Client: My target is a type II toxin-antitoxin system PemK/MazF family toxin: MDLQRYDVIKAKIKYQGEGSVQTKERPYVIVSNPIGTKHATIITVMPLTSKIKKTNMPVHGCLEANGENGLQLYSMVMGEQIITISKTEVMEKLGTIICKEDRRMIDQTCFNGLFFGTGYRLEEGTTCI

My starting binder is an antibody Fv: VH: QVQLQESGPGLVKPSETLSLTCTVSGFSVIGALWHWVRQAPGKGLEWLGVIYNIGNTEYNTPFTSRLTISVDTSKNQFSLKLSSVTAADTAVYYCARPRQGSFIHWGQGTLVTVSS VL: EIVLTQSPDFQSVTPKEKVTITCRASQSVGTNLHWYQQKPDQSPKLLIKHASTLESGIPSRFSGSGSGTDFTLTINSLEAEDAATYYCQQSFDSPLTFGQGTKLEIK

Predicted starting complex, target first:
């Protein structure tokens, strides 16, 4: 399975620890750099949820569902929940985010998840509403 | 080509319920956000509310007790109901779709007059 | 609630002149500020999104600038077809709000 930045994937994340239970399948956006995403055995991802809350937070972004990205419902991406997973945990590629405006939102959300409050800036954030 | 089209009665009696439907074409109604905005004659634009998914909504404060926005996935439509209307609710009503907070698509608008 | 105050309310202008319309927010909205054009009996039309980004299909004589609380829409060489009412709108916080409008007429 060829994976690239901005792919929307379905994965089931397994926690390590005593009595660990596999989590439910959920969609994720790949945000690891293109070189690492192509060649490494691991990828960095942000989770997506269809449970939308009021979203004035710079660490959240919102994404329409369409034929290119493979989502069924309007979704929120959560930059504060960035994780690294093995490519073997990817169950399915749902699609790819093509729209430049949506890619910019993903990049800003990812950046804010790591850098918000540090004084570094990529660009000012957007809102879901 | 996303298109939005408002429909509904142009005349509503005071104290009754104003009911409008927006028909969406070229896009799935459950895949995006949908808003209602109105404009009283000769006045500015007023945001009414939004529906995020098939059940999740947010309404402008003056309308929280009177406004219901809903979606019909089988018809690819979303709707507005505004109860207990007065002459102050006479306006052109727009449905609108945003992209990252800006309203890129608007319906043509429909005038609703509240009069005896 | 974030109040947007536009200036001027009305302006009569000569073709080819530069026109500047301002929008001031009661609190910072970052770059979550958008500009619309509305002609009589028509729906609003998006001109500028996110303070300074020109919407596809909008003539390059339109431009936007600003961030935080102070924003400007500029028409660098006014054309007769630009006679309309102009609105700013913020999307930083609910409820979404619009400015009161600026009406431009041709002399």

Where does it sit?

Consultant: On target loops around I52, E64 and Y74, and a helical patch containing E101, D102 and M105. It also reaches the target's C-terminal tail, ending at I129. Binder residues carry H: or L: for heavy or light chain, target residues have no prefix, and numbering is sequential along each chain. All structures, and all verdicts on whether binding rises, falls or holds, are computed rather than measured.

Client: How would H:Q100->H change the interaction with the target?

Consultant: It is predicted to strengthen it. In CDR-H3, glutamine hydrogen-bonds to the C62 backbone and rests against E101, M105 and T126. Histidine gives up C62 and T126, keeps the others, and both packs against and hydrogen-bonds to D102. A polar ring seems to suit this acidic patch. This design becomes the template, the one further mutations build on.

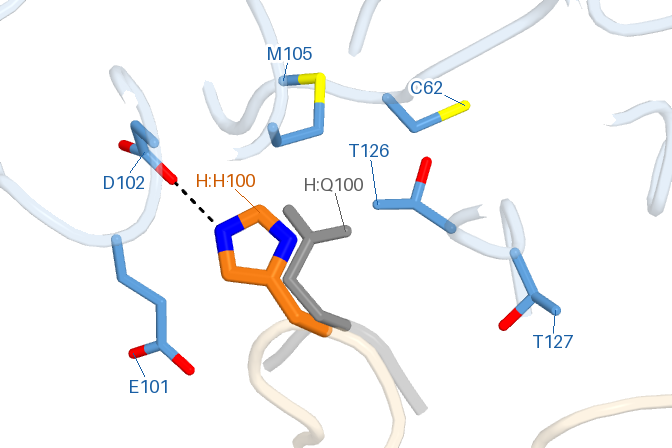
H:Q100->H, with the old side chain gray, the new one orange, and target residues including C62, E101, D102 and M105 blue. In every panel, a dashed line is a polar contact in that particular model; some don't hold up in repeat predictions, and the text doesn't count them.

Client: Does H:L33->W make it bind better?

Consultant: No, predicted binding is far worse. This CDR-H1 leucine lies against Y74 and I129, whereas the tryptophan design has no reliable pose. The larger side chain may not fit.

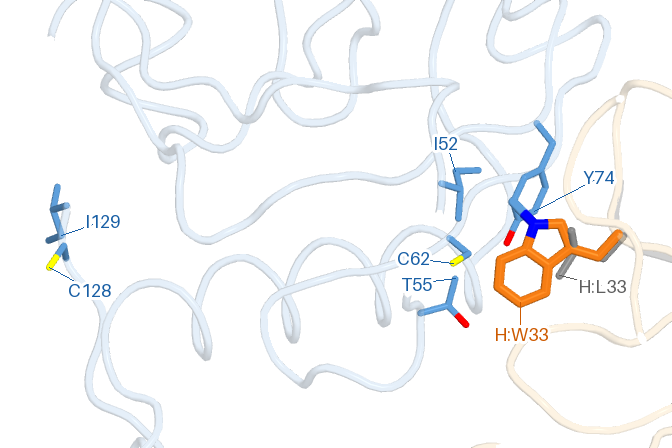
H:L33->W, with nearby target residues including I52, Y74 and I129.

Client: What would you expect from L:K49->R?

Consultant: Expect weaker binding. This framework lysine forms a salt bridge with E101. Arginine keeps the bridge and adds packing against E101, so the contacts don't explain the loss.

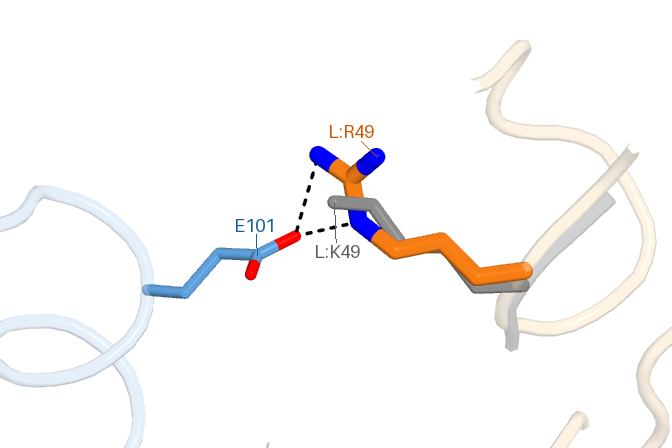
L:K49->R beside target E101.

Client: Would the L:S91->N design bind less well than the template?

Consultant: No, it is predicted to bind about as well. In CDR-L3, the serine's backbone hydrogen-bonds to T127, while asparagine finds no lasting partner. The pose shifts, and H:L33, H:W47 and H:V50 lose I129, suggesting that these tail contacts contribute little. The template stays.

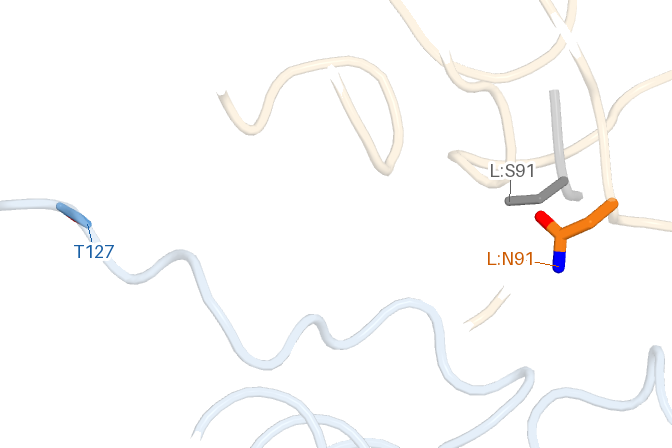
L:S91->N beside target T127.

Client: Does L:L96->R compromise recognition of the target?

Consultant: No, modelled recognition is essentially unaffected. This CDR-L3 leucine touches I129, and arginine makes no consistent contact. Again the pose moves and the same heavy-chain residues lose I129, so that hydrophobic cluster looks dispensable. The mutation isn't kept.

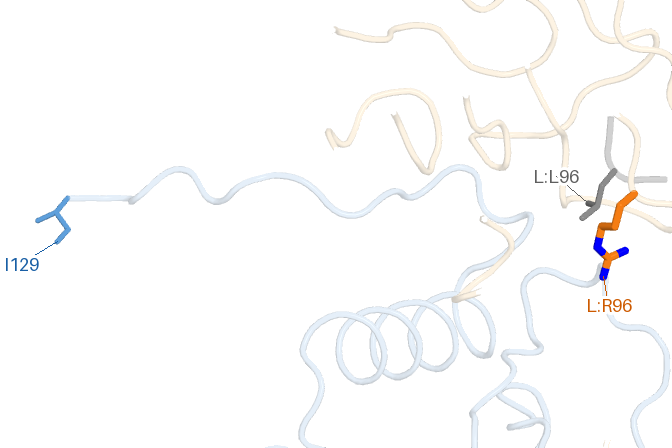
L:L96->R beside target I129.

Client: How would H:F27->K change the interaction?

Consultant: It would strengthen it, according to the prediction. Phenylalanine in CDR-H1 only leans on E64. Lysine forms a salt bridge with it and hydrogen-bonds to the A65 backbone, while H:Y52 gains contact with Y74. A positive amine is probably a better neighbour for the carboxylate than an aromatic ring is. This becomes the template.

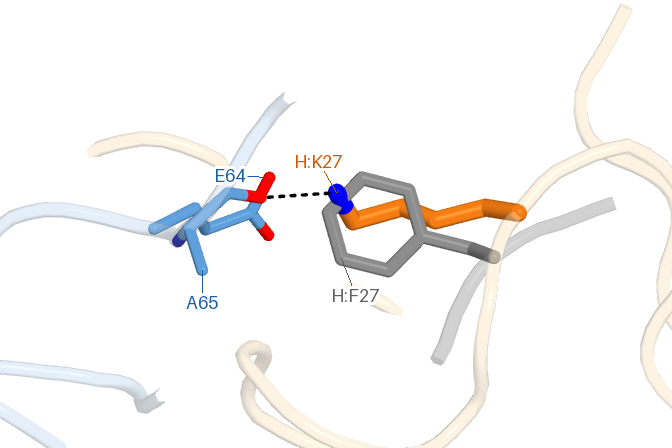
H:F27->K beside target E64 and A65.

Client: Does L:S91->K improve binding?

Consultant: No, computed binding is worse. In this template, serine hydrogen-bonds to T126 and, backbone to backbone, to T127. Lysine holds neither. H:H100 also loses its packing against D102 and M105, though it gains a hydrogen bond to E101. Since asparagine was tolerated here in the earlier template, the disturbance at the helix may matter more than the lost tail contacts.

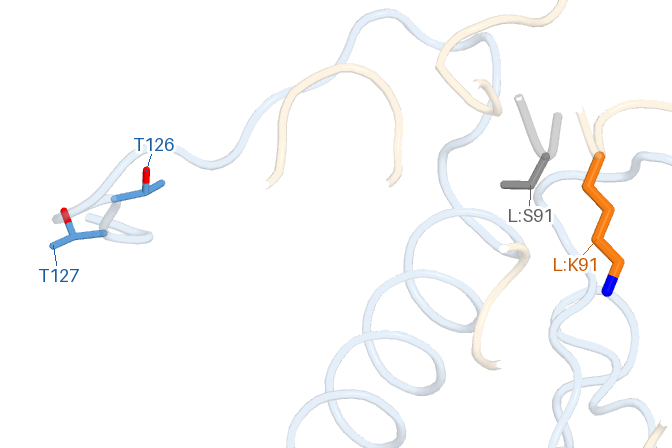
L:S91->K beside target T126 and T127.

Client: What should I expect if L:S94->Y is applied?

Consultant: Expect roughly unchanged binding. The CDR-L3 serine sits against I129, while tyrosine only grazes T55. H:L33, H:W47 and H:V50 lose I129, but H:K27 gains packing against E64 and L:D93 a hydrogen bond to target N56. These changes may be minor or may cancel out. The template keeps serine.

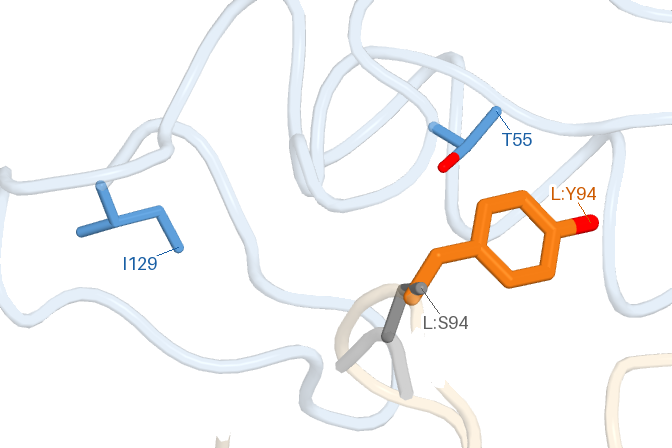
L:S94->Y with target T55 and I129.

Client: Would H:H100->S bind less well than the template?

Consultant: Yes, far less well in the prediction. Histidine's packing against E101, D102 and M105 disappears, as does its hydrogen bond to D102, and L:S91 loses its bonds to T126. Serine makes no stable contact, presumably because it is too short to reach the helix.

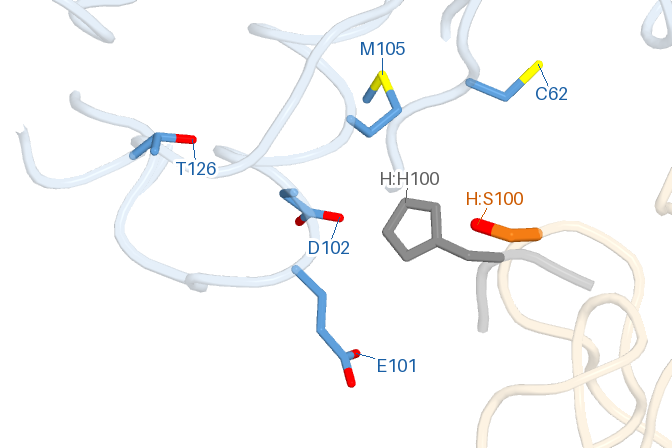
H:H100->S with target residues including E101, D102, M105 and T126.

Client: Does H:L33->E compromise recognition?

Consultant: No, predicted recognition improves. Leucine touches Y74 and I129; glutamate lets go of I129 but stays against Y74 and adds a hydrogen bond to it. The pose shifts, bringing H:K27 against E64 and H:I30 against L73, with a backbone hydrogen bond between H:I30 and Y74. Meanwhile H:W47 and H:V50 lose I129, and H:N53 loses L73. The gain may come from giving the tyrosine a polar partner without tryptophan's bulk, from the new seating, or from both. This becomes the template.

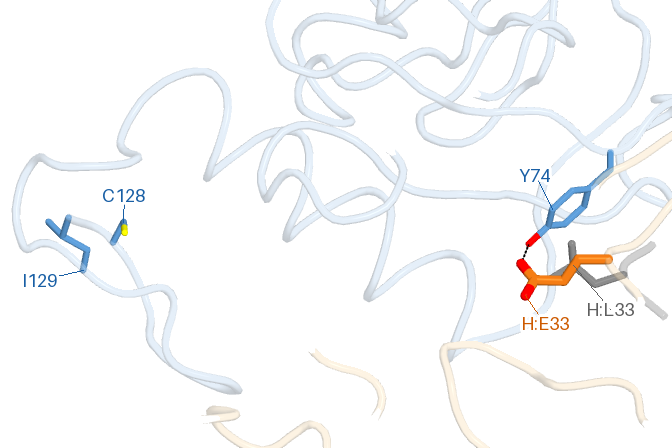
H:L33->E with target Y74, C128 and I129.

Client: How would H:H100->I affect the interaction?

Consultant: It is predicted to weaken it greatly. Histidine lies against the helix, but the isoleucine design can't be placed with confidence. A branched hydrocarbon cannot replace the hydrogen bond to D102, which is one plausible reason.

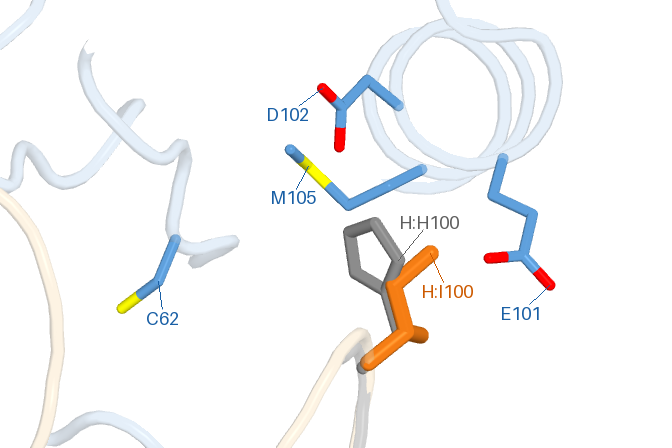
H:H100->I laid onto the template's pose, with target C62, E101, D102 and M105.

Client: Does H:H100->F make it bind better?

Consultant: No, modelled binding is far worse, with no trustworthy pose to inspect. Phenylalanine offers a flat ring, as histidine does, but is larger and lacks the nitrogens that can bond to D102. A ring alone appears insufficient.

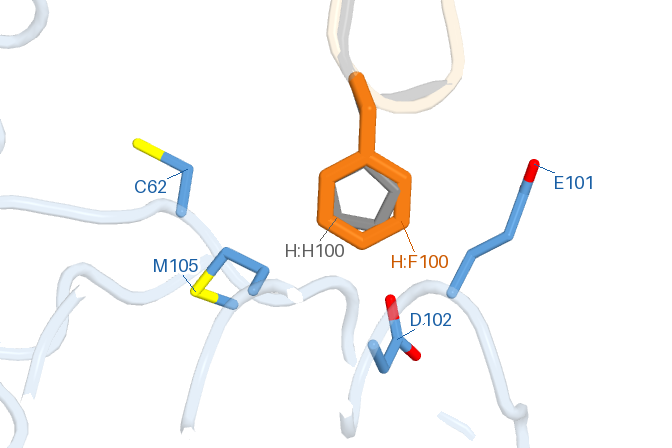
H:H100->F laid onto the template's pose, with target C62, E101, D102 and M105.

Client: What would you expect with L:K49->Y?

Consultant: Expect much weaker binding. Tyrosine cannot form lysine's salt bridge with E101, and no convincing pose emerges. Lost charge and added bulk could both contribute.

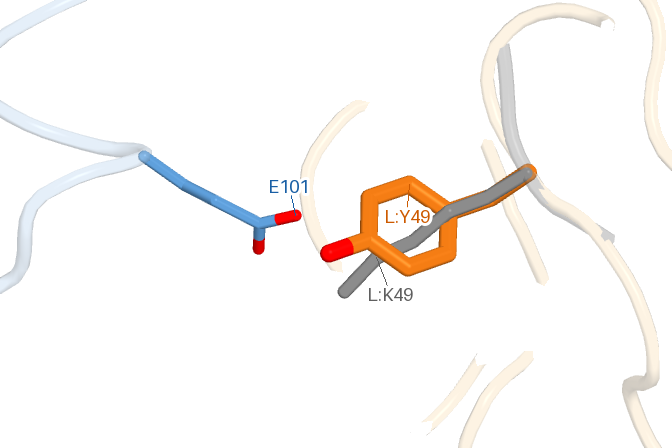
L:K49->Y laid onto the template's pose, beside target E101.

Client: Would the L:K49->H design bind less well than the template?

Consultant: Yes, it is predicted to bind less well. The E101 salt bridge is lost and no steady contact replaces it, probably because histidine is shorter and mostly uncharged at neutral pH.

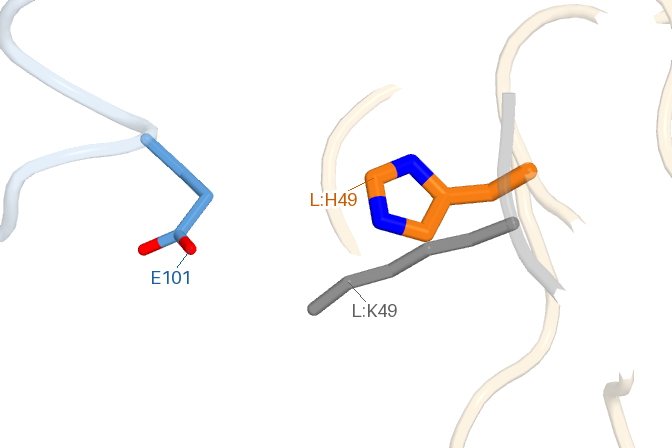
L:K49->H beside target E101.

Client: Which design comes out best overall?

Consultant: The one carrying H:F27->K + H:L33->E + H:Q100->H. It is predicted to bind far better than the start, and its interface is modelled with confidence.

Its sequence is: VH: QVQLQESGPGLVKPSETLSLTCTVSGKSVIGAEWHWVRQAPGKGLEWLGVIYNIGNTEYNTPFTSRLTISVDTSKNQFSLKLSSVTAADTAVYYCARPRHGSFIHWGQGTLVTVSS VL: EIVLTQSPDFQSVTPKEKVTITCRASQSVGTNLHWYQQKPDQSPKLLIKHASTLESGIPSRFSGSGSGTDFTLTINSLEAEDAATYYCQQSFDSPLTFGQGTKLEIK

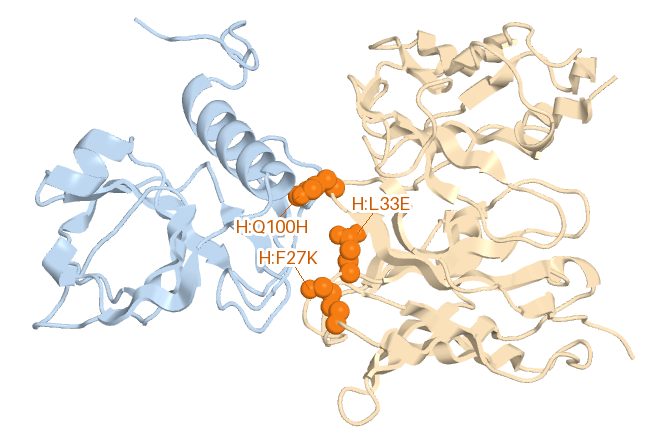
The whole final complex, with the target pale blue, the binder pale orange, and the side chains that differ from the start as orange spheres.

Client: So what does this target want from a binder?

Consultant: The predictions favor well-placed partners for its acidic residues. H:K27, H:R97 and H:R99 form salt bridges with E64, and H:R99 also reaches D102, although neither arginine was varied. E101 pairs with L:K49, where lysine beats arginine, histidine and tyrosine, so charge alone doesn't seem enough.

At H:100 they favor histidine, which combines packing against the helix with a hydrogen bond to D102. Glutamine does less well, and small serine and nonpolar isoleucine or phenylalanine are the ones to avoid.

Along the loops, they favor glutamate at H:33 as a hydrogen-bonding partner for Y74, and disfavor bulky tryptophan. Around it, H:I30, H:G31, H:N53 and H:N56 bond to the target's backbone, and H:Y52 lies against I52, T55 and Y74.

CDR-L3 tolerates several substitutions, though lysine at L:91 is best avoided. The target's tail appears optional: the best design has no steady contact with it, and its predicted binding rests on the loops and the acidic helix.